User: What is the target?

Model: It is an ArsR family transcriptional regulator from a Candidatus Bathyarchaeota archaeon, possibly just one domain of the protein. The site spans helices, strands and their connecting loops, mixing charged and hydrophobic side chains.

User: Here is the target sequence: MRKKMNIDDLIMEVLREAGRPLTTVEIADMVLAKKEVCLDEIPLYLNRLEKTGLIVKKFDVKTKTYFWSLS

And here is the starting antibody Fv: VH: EVQLVESGGGLVQPGGSLRLSCAASGFTISDYPIHWVRQAPGKGLEWVAYIILEEDAISYADSVKGRFTISADTSKNTAYLQMNSLRAEDTAVYYCARPDIGGTPTLAYWGQGTLVTVSS VL: DIQMTQSPSSLSASVGDRVTITCRASQSIASLLAWYQQKPGKAPKLLIYSASSLQSGVPSRFSGSRSGTDFTLTISSLQPEDFATYYCQQAAMMSPTFGQGTKVEIK

Folding the sequences together gives this model.
């Protein structure tokens, strides 16, 4: 059963609440902890949000991961 | 249509060198990470290296670090794997691959592979 | 490094059987896991991304699930074209790690 939640809004809220850049894993876990959505496509939503300019990504070569933050 | 075509495999003696090419079409290689993944005969998949041109980032598996060099020529839309100081354990089919979206190494597109045999 | 422990290494099954393959990550990767199918002489084919999402063109008999760091690929009714080797892969880091593979053979 599909939830009524806007995943974009949850991601934006998680990033706002954190007050720091988050990894994809951190965002996925924090959105899951809100227990309001089907979580399997978090990378897809992050990529779409980044293309709209609402969030930015920064690659960290040491950890080999992307960090996501509000624009 | 997205395509990746590897070339440059062959037979080489231990200590030798070989350069593999990954010719891309249907997309621009500066827009997506390019990975090399290898598979020794009868064995599983082993990630070898990536180049992420957008991020100016390159990384290698520990097993090849210092011996292999990944690079790209955007004017030819081609990535390369320069393999030096080859060892018997480098014998494998070498694939290049890229993800469907740039923030994940979920490899949606693969080439056909090119065989590298390192033998006396 | 994130290690992926896949089991079993091989299994024998008949057409129509339900097949289950498991993979365990050495640390949390959220749902950032992919499954691949590989037939002899061919490149791997992406089946499932984000633990449970089917790649376009993949038959609905394939499904994936997650419980913590444990991941499962299920084939609900095995078909002749499904005899292949299957790999899991963590997608949490841009330097992926693959499981050892599971060969699904004809019984």
């Amino acid at each position: 059963m599909r939830k009524k939640m806007n995943i974009d809004d949850l991601i934006m809220e998680v990033l706002r609440e954190a007050g720091r850049p988050l990894t994809t894993v951190e965002i996925a876990d924090m959105v899951l902890a809100k227990k309001e959505v089907c979580l399997d496509e978090i990378p897809l939503y992050l990529n779409r949000l980044e293309k709209t300019g609402l969030i930015v990504k920064k690659f960290d070569v040491k950890t080999k991961t992307y960090f996501w933050s509000l624009s | 249509e997205v395509q990746l075509v590897e070339s440059g495999g062959g037979l080489v003696q231990p200590g030798g060198s070989l350069r593999l090419s990954c010719a891309a079409s249907g997309f621009t290689i500066s827009d997506y990470p390019i990975h090399w993944v290898r598979q020794a005969p009868g064995k599983g998949l082993e990630w070898v290296a990536y180049i992420i041109l957008e991020e100016d980032a390159i990384s290698y598996a520990d097993s090849v670090k210092g011996r292999f060099t990944i690079s790209a020529d955007t004017s030819k839309n081609t990535a390369y794997l320069q393999m030096n100081s080859l060892r018997a354990e480098d014998t494998a089919v070498y694939y290049c691959a890229r993800p469907d979206i740039g923030g994940t190494p979920t490899l949606a597109y693969w080439g056909q592979g090119t065989l590298v045999t390192v033998s006396s | 490094d994130i290690q992926m422990t896949q089991s079993p290494s091989s299994l024998s099954a008949s057409v129509g059987d339900r097949v289950t393959i498991t993979c365990r990550a050495s640390q949390s990767i959220a749902s950032l896991l992919a499954w691949y199918q590989q037939k002899p002489g061919k490149a791997p084919k992406l089946l499932i991304y984000s633990a449970s999402s089917l790649q376009s063109g993949v038959p609905s008999r394939f499904s994936g699930s997650r419980s913590g760091t444990d991941f499962t690929l299920t084939i609900s009714s095995l078909q002749p074209e499904d005899f292949a080797t299957y790999y899991c892969q963590q997608a949490a880091m841009m330097s992926p790690t693959f499981g050892q593979g599971t060969k699904v053979e004809i019984k």

How should I read your answers?

Model: All structures and binding outcomes are computed predictions, not measurements. Numbering is sequential along each chain. Antibody residues carry VH or VL, and unprefixed residues belong to the target. Each mutant is compared with the template, the best design so far.

User: True or false: with VL Leu32Phe, the antibody no longer binds as well as the template.

Model: False; predicted binding is about the same. In CDR-L1, the leucine rests against Thr24, Val25 and Pro43. Phenylalanine keeps these and reaches Ala28, but VH Ile101 loses Asn47 and VL Tyr49 stops nestling against Glu41. Gains and losses may cancel, and the template stays.

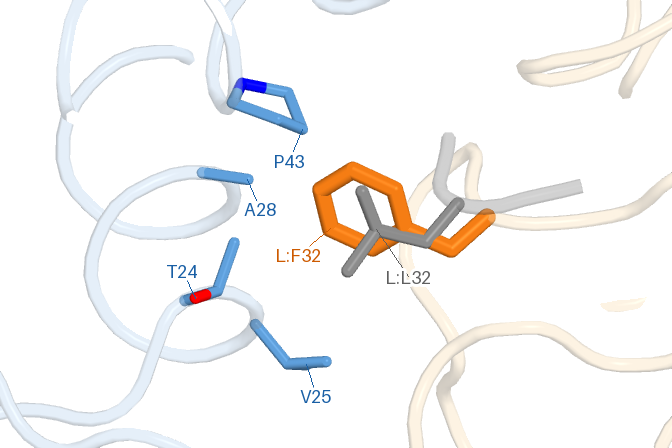
VL Leu32Phe beside Thr24, Val25, Ala28 and Pro43, with the old side chain gray, the new one orange and target residues blue. In every panel, a dashed line is a polar contact in that particular model; some don't hold up in repeat predictions, and the text doesn't count them.

User: Is binding preserved, improved or reduced following VH Ile101Tyr?

Model: Improved, by prediction. This CDR-H3 isoleucine contacts Pro43 and Asn47. Tyrosine holds both, adds Leu44 and hydrogen-bonds to its backbone. A broad ring with a polar tip seems to suit this helical surface. The mutant becomes the template.

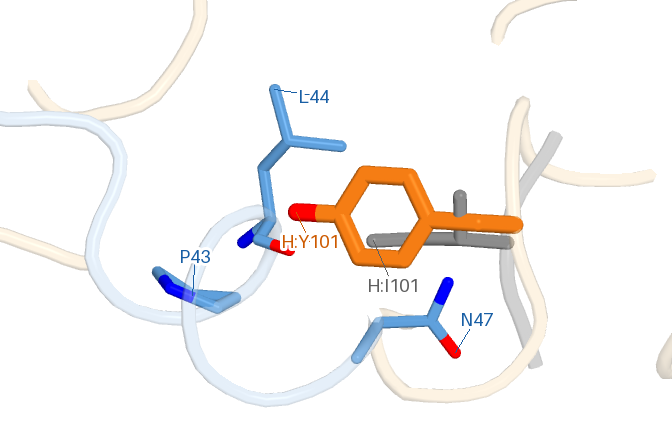
VH Ile101Tyr with Pro43, Leu44 and Asn47.

User: Should I expect VL Tyr49Lys to boost binding?

Model: Yes, a large boost is predicted. The framework tyrosine lies against Glu41. Lysine keeps that contact and adds a salt bridge, so matching the acidic loop with a positive charge probably explains the gain. This change is carried forward too.

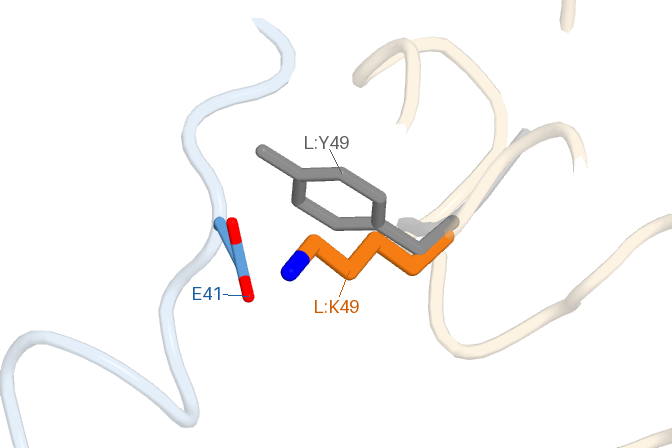
VL Tyr49Lys with Glu41.

User: Is VH Glu55Tyr together with VH Tyr101Gly an upgrade?

Model: No, it is modelled as a major downgrade. In CDR-H2, VH Tyr55 still contacts Phe59 and Tyr66 and gains Lys58, but swaps the hydrogen bond to Tyr66 for one to the Lys57 backbone. Glycine gives up the tyrosine's hold on Glu41, Pro43, Leu44 and Asn47. Despite some new contacts elsewhere, salt bridges from VH Glu54 to Lys57 and VL Lys49 to Glu41 also vanish. The blame cannot be divided between the changes.

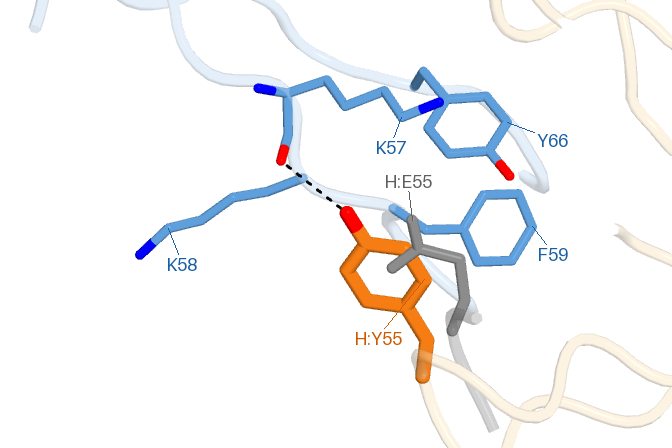
VH Glu55Tyr with Lys57, Lys58, Phe59 and Tyr66.

User: True or false: VL Ser53Tyr leaves the antibody binding less well than the template.

Model: False; it is predicted to bind about as well. The CDR-L2 serine only grazes Glu41, while tyrosine lies against it. The extra contact apparently adds little, and serine stays.

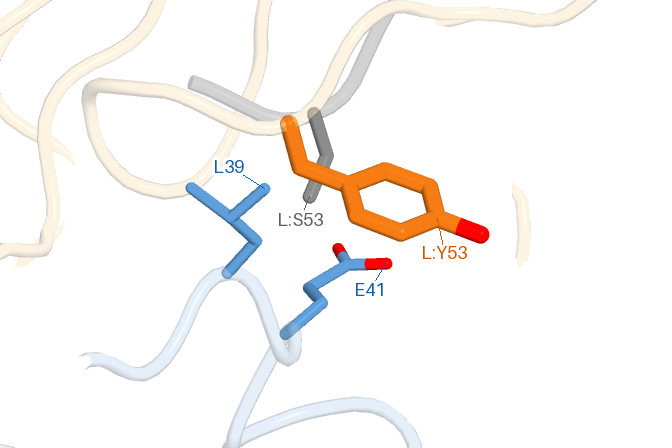
VL Ser53Tyr with Leu39 and Glu41.

User: Does VH Tyr101Asn preserve, improve or reduce binding?

Model: It sharply reduces predicted binding. Tyrosine covers Pro43, Leu44 and Asn47 and hydrogen-bonds to Glu41 and the Leu44 backbone. Asparagine merely brushes Pro43. Although VH Thr104 now settles against Pro43, a short polar side chain seems unable to replace the ring.

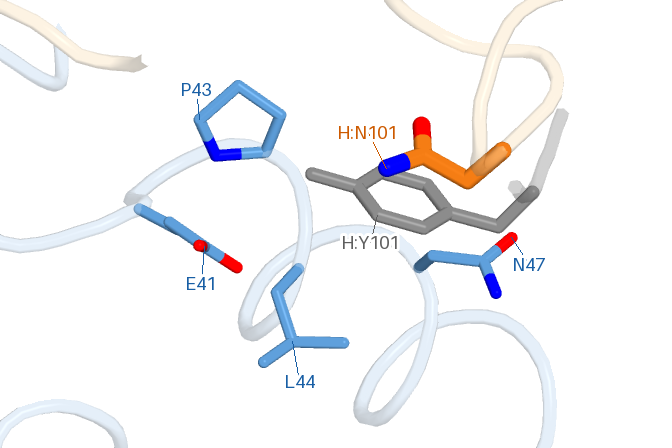
VH Tyr101Asn with Glu41, Pro43, Leu44 and Asn47.

User: Should I expect a boost from VL Ser50Glu?

Model: No, the prediction is a steep decline. This CDR-L2 serine sits against Glu41. Glutamate also reaches Pro43, but brings a negative charge close to Glu41. VH Tyr101 loses its hydrogen bond to that residue and VL Lys49 its close packing there. Charge repulsion is the likely cause.

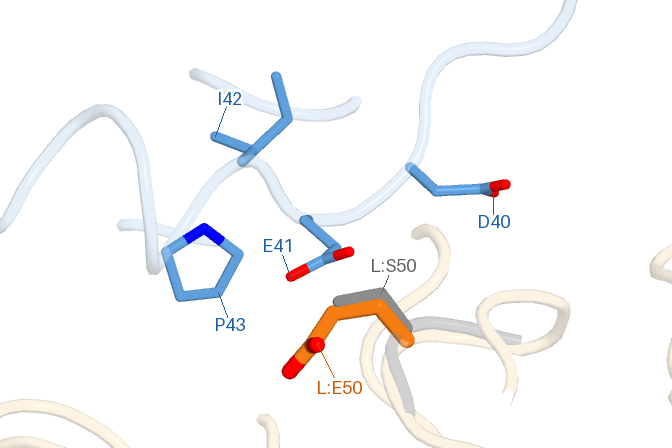
VL Ser50Glu with Asp40, Glu41, Ile42 and Pro43.

User: Is VH Tyr101Asn paired with VL Ala30Ser an upgrade?

Model: No, a large downgrade is predicted. In CDR-L1, the serine keeps alanine's contact with Val25 and adds hydrogen bonds to Asp29. The asparagine retains only Asn47 of the tyrosine's partners. Since VH Tyr101Asn fares badly alone, it probably drives this loss.

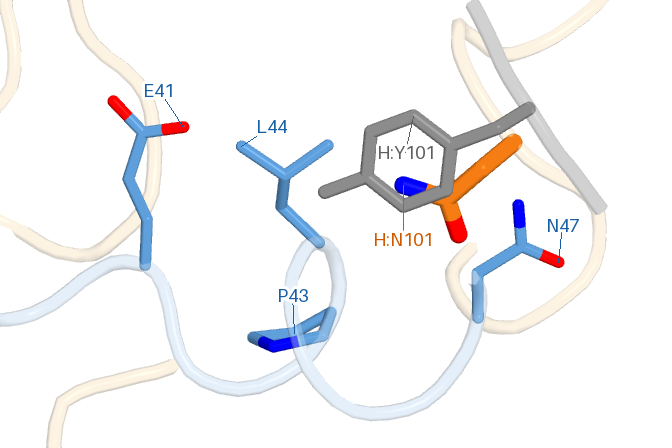
VH Tyr101Asn with Glu41, Pro43, Leu44 and Asn47.

User: True or false: with VL Ile29Tyr and VL Leu32Asn, binding falls below the template's.

Model: True, far below in the prediction. In the template, VL Ile29 skims Val25 and VL Leu32 meets Thr24, Val25 and Pro43. The mutant has no reliably modelled binding position, so its contacts are unknown. Losing a hydrophobic side chain or distorting CDR-L1 with a bulky one could each contribute.

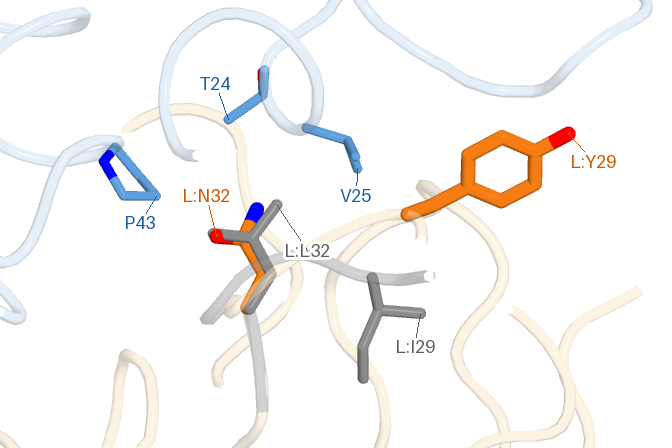
VL Leu32Asn and VL Ile29Tyr laid onto the template's pose, with Thr24, Val25 and Pro43.

User: Is binding preserved, improved or reduced with VL Ala30Met?

Model: Reduced, according to the prediction. Alanine touches just Val25, whereas methionine extends to Ala28, Asp29 and the target's Leu32. However, framework residue VL Arg66 loses its salt bridge to Asp29. The added bulk may cost a polar interaction worth more than the new contacts.

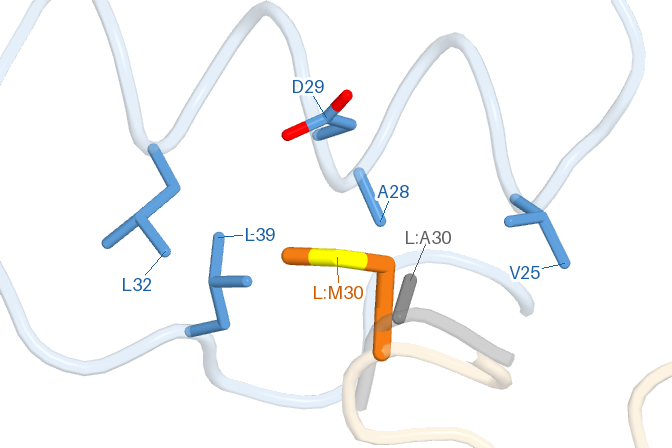
VL Ala30Met with the target's Val25, Ala28, Asp29, Leu32 and Leu39.

User: Should I expect VL Ala30Ser on its own to boost binding?

Model: Yes, a boost is predicted. Serine keeps the Val25 contact and hydrogen-bonds to both the side chain and backbone of Asp29. It seems small enough to add these without disturbing its neighbors, a benefit masked earlier by VH Tyr101Asn. This is the new template.

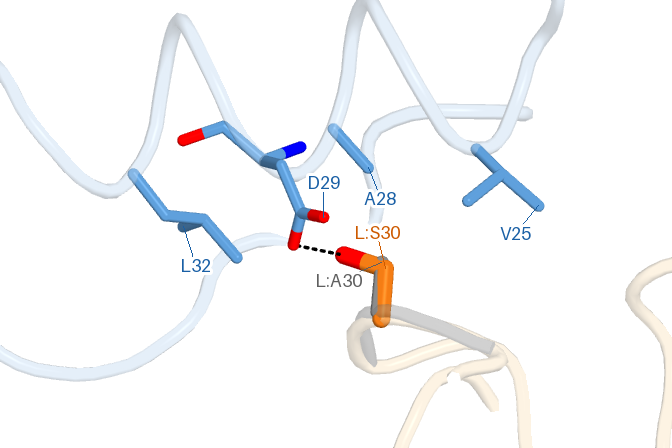
VL Ala30Ser with the target's Val25, Ala28, Asp29 and Leu32.

User: Is VH Tyr101Asn with VH Thr104Leu an upgrade?

Model: No, the predicted downgrade is large. In CDR-H3, leucine leans on Pro43, which threonine hardly reaches, but asparagine offers only a hydrogen bond to Asn47 in place of the tyrosine's network. The VH Glu54 salt bridge and the VL Ser30 bond to the Asp29 backbone also go. Leucine does not rescue the missing ring, though its own effect is unknown.

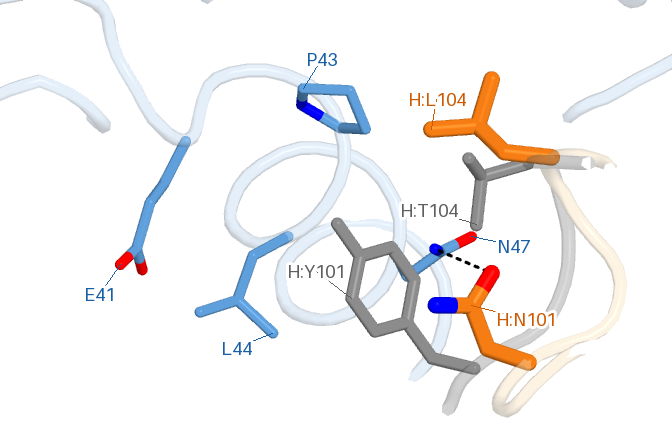
VH Tyr101Asn and VH Thr104Leu with Glu41, Pro43, Leu44 and Asn47.

User: True or false: with VH Glu55Lys, the antibody no longer matches the template's binding.

Model: True; predicted binding is much weaker. Glutamate lies along Phe59 and Tyr66 and hydrogen-bonds to the latter. Lysine trades all this for a hydrogen bond to the Lys57 backbone. The VH Glu54 salt bridge to Lys57 breaks, as does the VH Tyr101 bond to Leu44. A positive charge may sit poorly beside this lysine-rich strand.

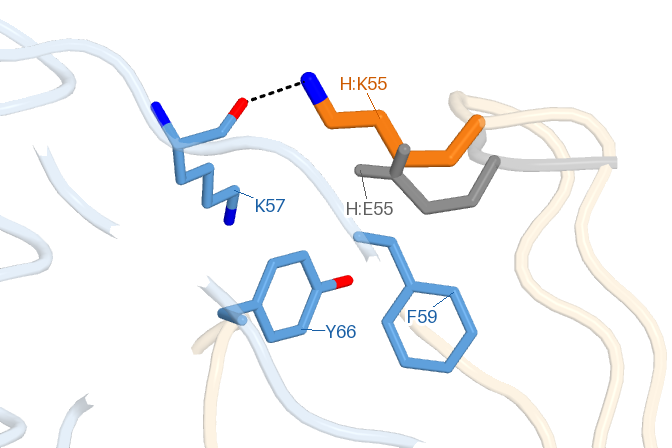
VH Glu55Lys with Lys57, Phe59 and Tyr66.

User: Do VL Ile29Asn and VL Ser52Met together preserve, improve or reduce binding?

Model: They reduce modelled binding. Asparagine grazes Val25 just as isoleucine does, and the CDR-L2 methionine loses serine's faint touch on Leu39. VL Ser31 gains a hydrogen bond to Asp29, but VL Ser30 loses Val25 and the Asp29 backbone, and VL Arg66 leaves Leu39. The cost may be indirect, and neither change can be singled out.

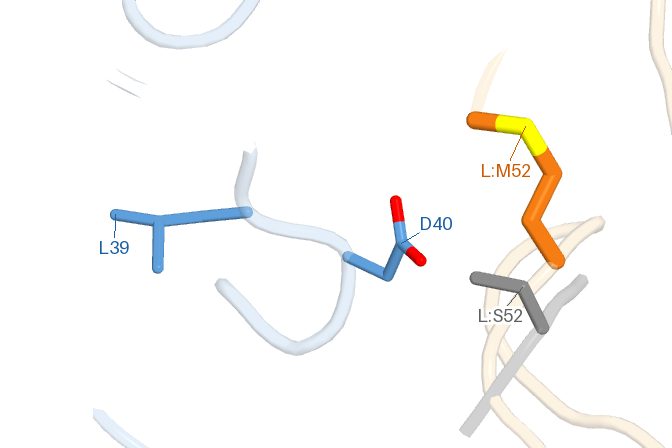
VL Ser52Met with Leu39 and Asp40.

User: Should I expect VL Ser50Asp plus VL Ser53Arg to boost binding?

Model: No, a decline is predicted. Both serines contact Glu41, VL Ser53 through a hydrogen bond in this template. Arginine forms salt bridges to Asp40 and Glu41, while aspartate reaches Pro43 and puts like charge beside Glu41. Repulsion may outweigh the bridges, echoing VL Ser50Glu, but arginine is not assessed alone.

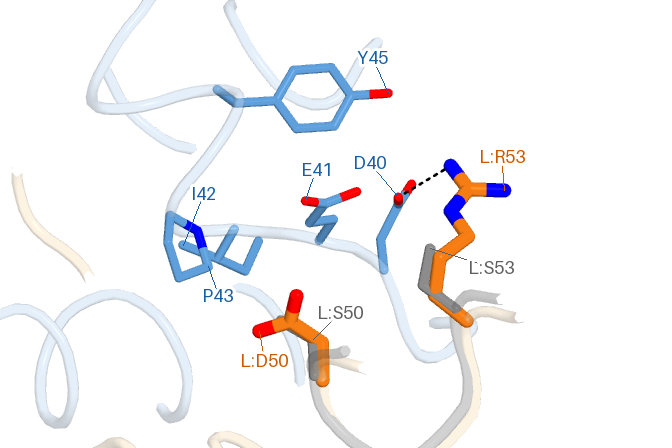
VL Ser50Asp and VL Ser53Arg with Asp40, Glu41, Ile42, Pro43 and Tyr45.

User: Is VL Ser28Ala an upgrade?

Model: No, it is a predicted downgrade. The CDR-L1 serine lightly touches Asp29, the alanine lightly touches Val25, and VH Tyr101 gains packing against Glu41. These contacts do not explain the loss.

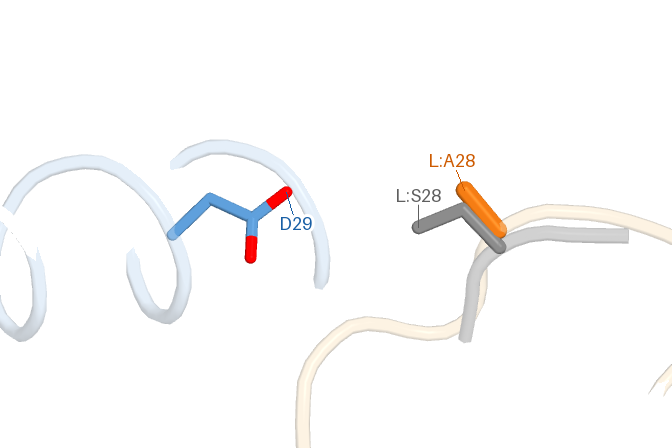
VL Ser28Ala with Asp29.

User: True or false: with VH Pro33Asp and VH Gly103Glu, the antibody binds less well than the template.

Model: False; it is predicted to bind better. In CDR-H3, glycine scarcely reaches Tyr66. Glutamate lies against Lys57, Tyr66 and Trp68, forms a salt bridge with Lys57 and hydrogen-bonds to Asn47, although it also approaches negatively charged Glu50. VH Tyr101 and VL Ser53 settle against Glu41, and VH Thr104 against Pro43. Neither proline nor aspartate at VH 33, in CDR-H1, makes steady target contact, but an indirect effect is possible, so credit goes to the pair. Both enter the template.

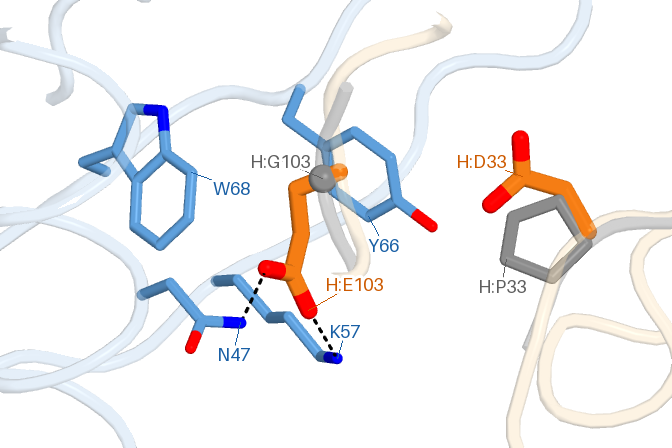
VH Gly103Glu and VH Pro33Asp with Asn47, Lys57, Tyr66 and Trp68.

User: Is binding preserved, improved or reduced following VH Ile52Lys?

Model: Reduced, in the prediction. The CDR-H2 isoleucine rests on Phe59, while lysine finds no lasting partner. VH Glu54 loses its bridge to Lys57, and VL Ser53 lets go of Glu41. The aromatic ring likely prefers a hydrophobic neighbor, so isoleucine stays.

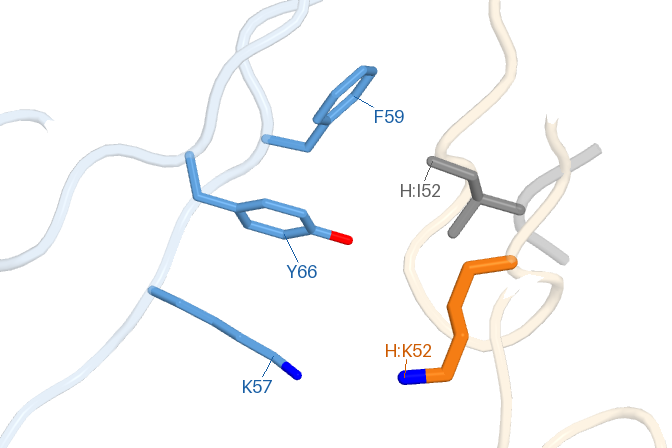
VH Ile52Lys with Lys57, Phe59 and Tyr66.

User: Which design is best overall?

Model: It is the one carrying VH Pro33Asp, Ile101Tyr and Gly103Glu with VL Ala30Ser and Tyr49Lys. It is predicted to bind far better than the start, with a confidently modelled interface.

Its sequences are: VH: EVQLVESGGGLVQPGGSLRLSCAASGFTISDYDIHWVRQAPGKGLEWVAYIILEEDAISYADSVKGRFTISADTSKNTAYLQMNSLRAEDTAVYYCARPDYGETPTLAYWGQGTLVTVSS VL: DIQMTQSPSSLSASVGDRVTITCRASQSISSLLAWYQQKPGKAPKLLIKSASSLQSGVPSRFSGSRSGTDFTLTISSLQPEDFATYYCQQAAMMSPTFGQGTKVEIK

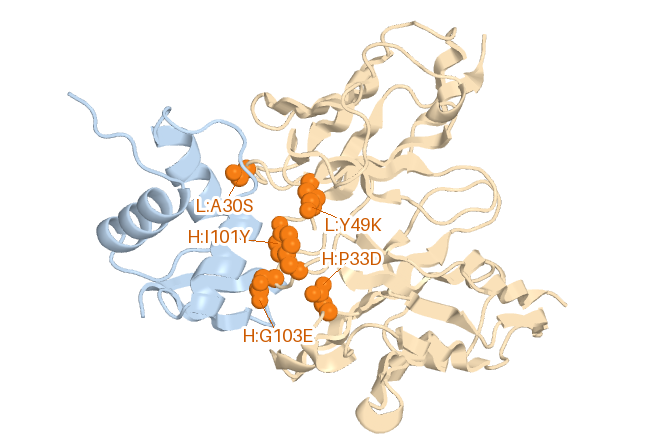
The whole final complex, with the target pale blue, the antibody pale orange and side chains that differ from the start as orange spheres.

User: What does this target want from a binder?

Model: The predictions favor matching each patch's chemistry over simply adding contacts. At Pro43, Leu44 and Asn47, they favor tyrosine at VH 101, which offers both a ring and hydrogen bonding. At acidic Glu41, they favor lysine at VL 49 and neutral serine at VL 50, while VL 53 tolerates serine or tyrosine.

Around Val25 and Asp29, they favor small hydroxyl side chains at VL 28 and VL 30, with VL Arg66 free to form its salt bridge. Leucine or phenylalanine serves at VL 32.

On the strands, they favor hydrophobic VH Ile52 against Phe59 and acidic residues near Lys57 and Tyr66: VH Glu54, VH Glu55 and VH Glu103, the last assessed only alongside VH Asp33. VH Ser59, VL Met93 and VL Met94 also hold Lys64, but are never varied.

They disfavor shrinking VH 101, putting an acid at VL 50, placing bulky methionine at VL 30, and introducing lysine at VH 52 or VH 55.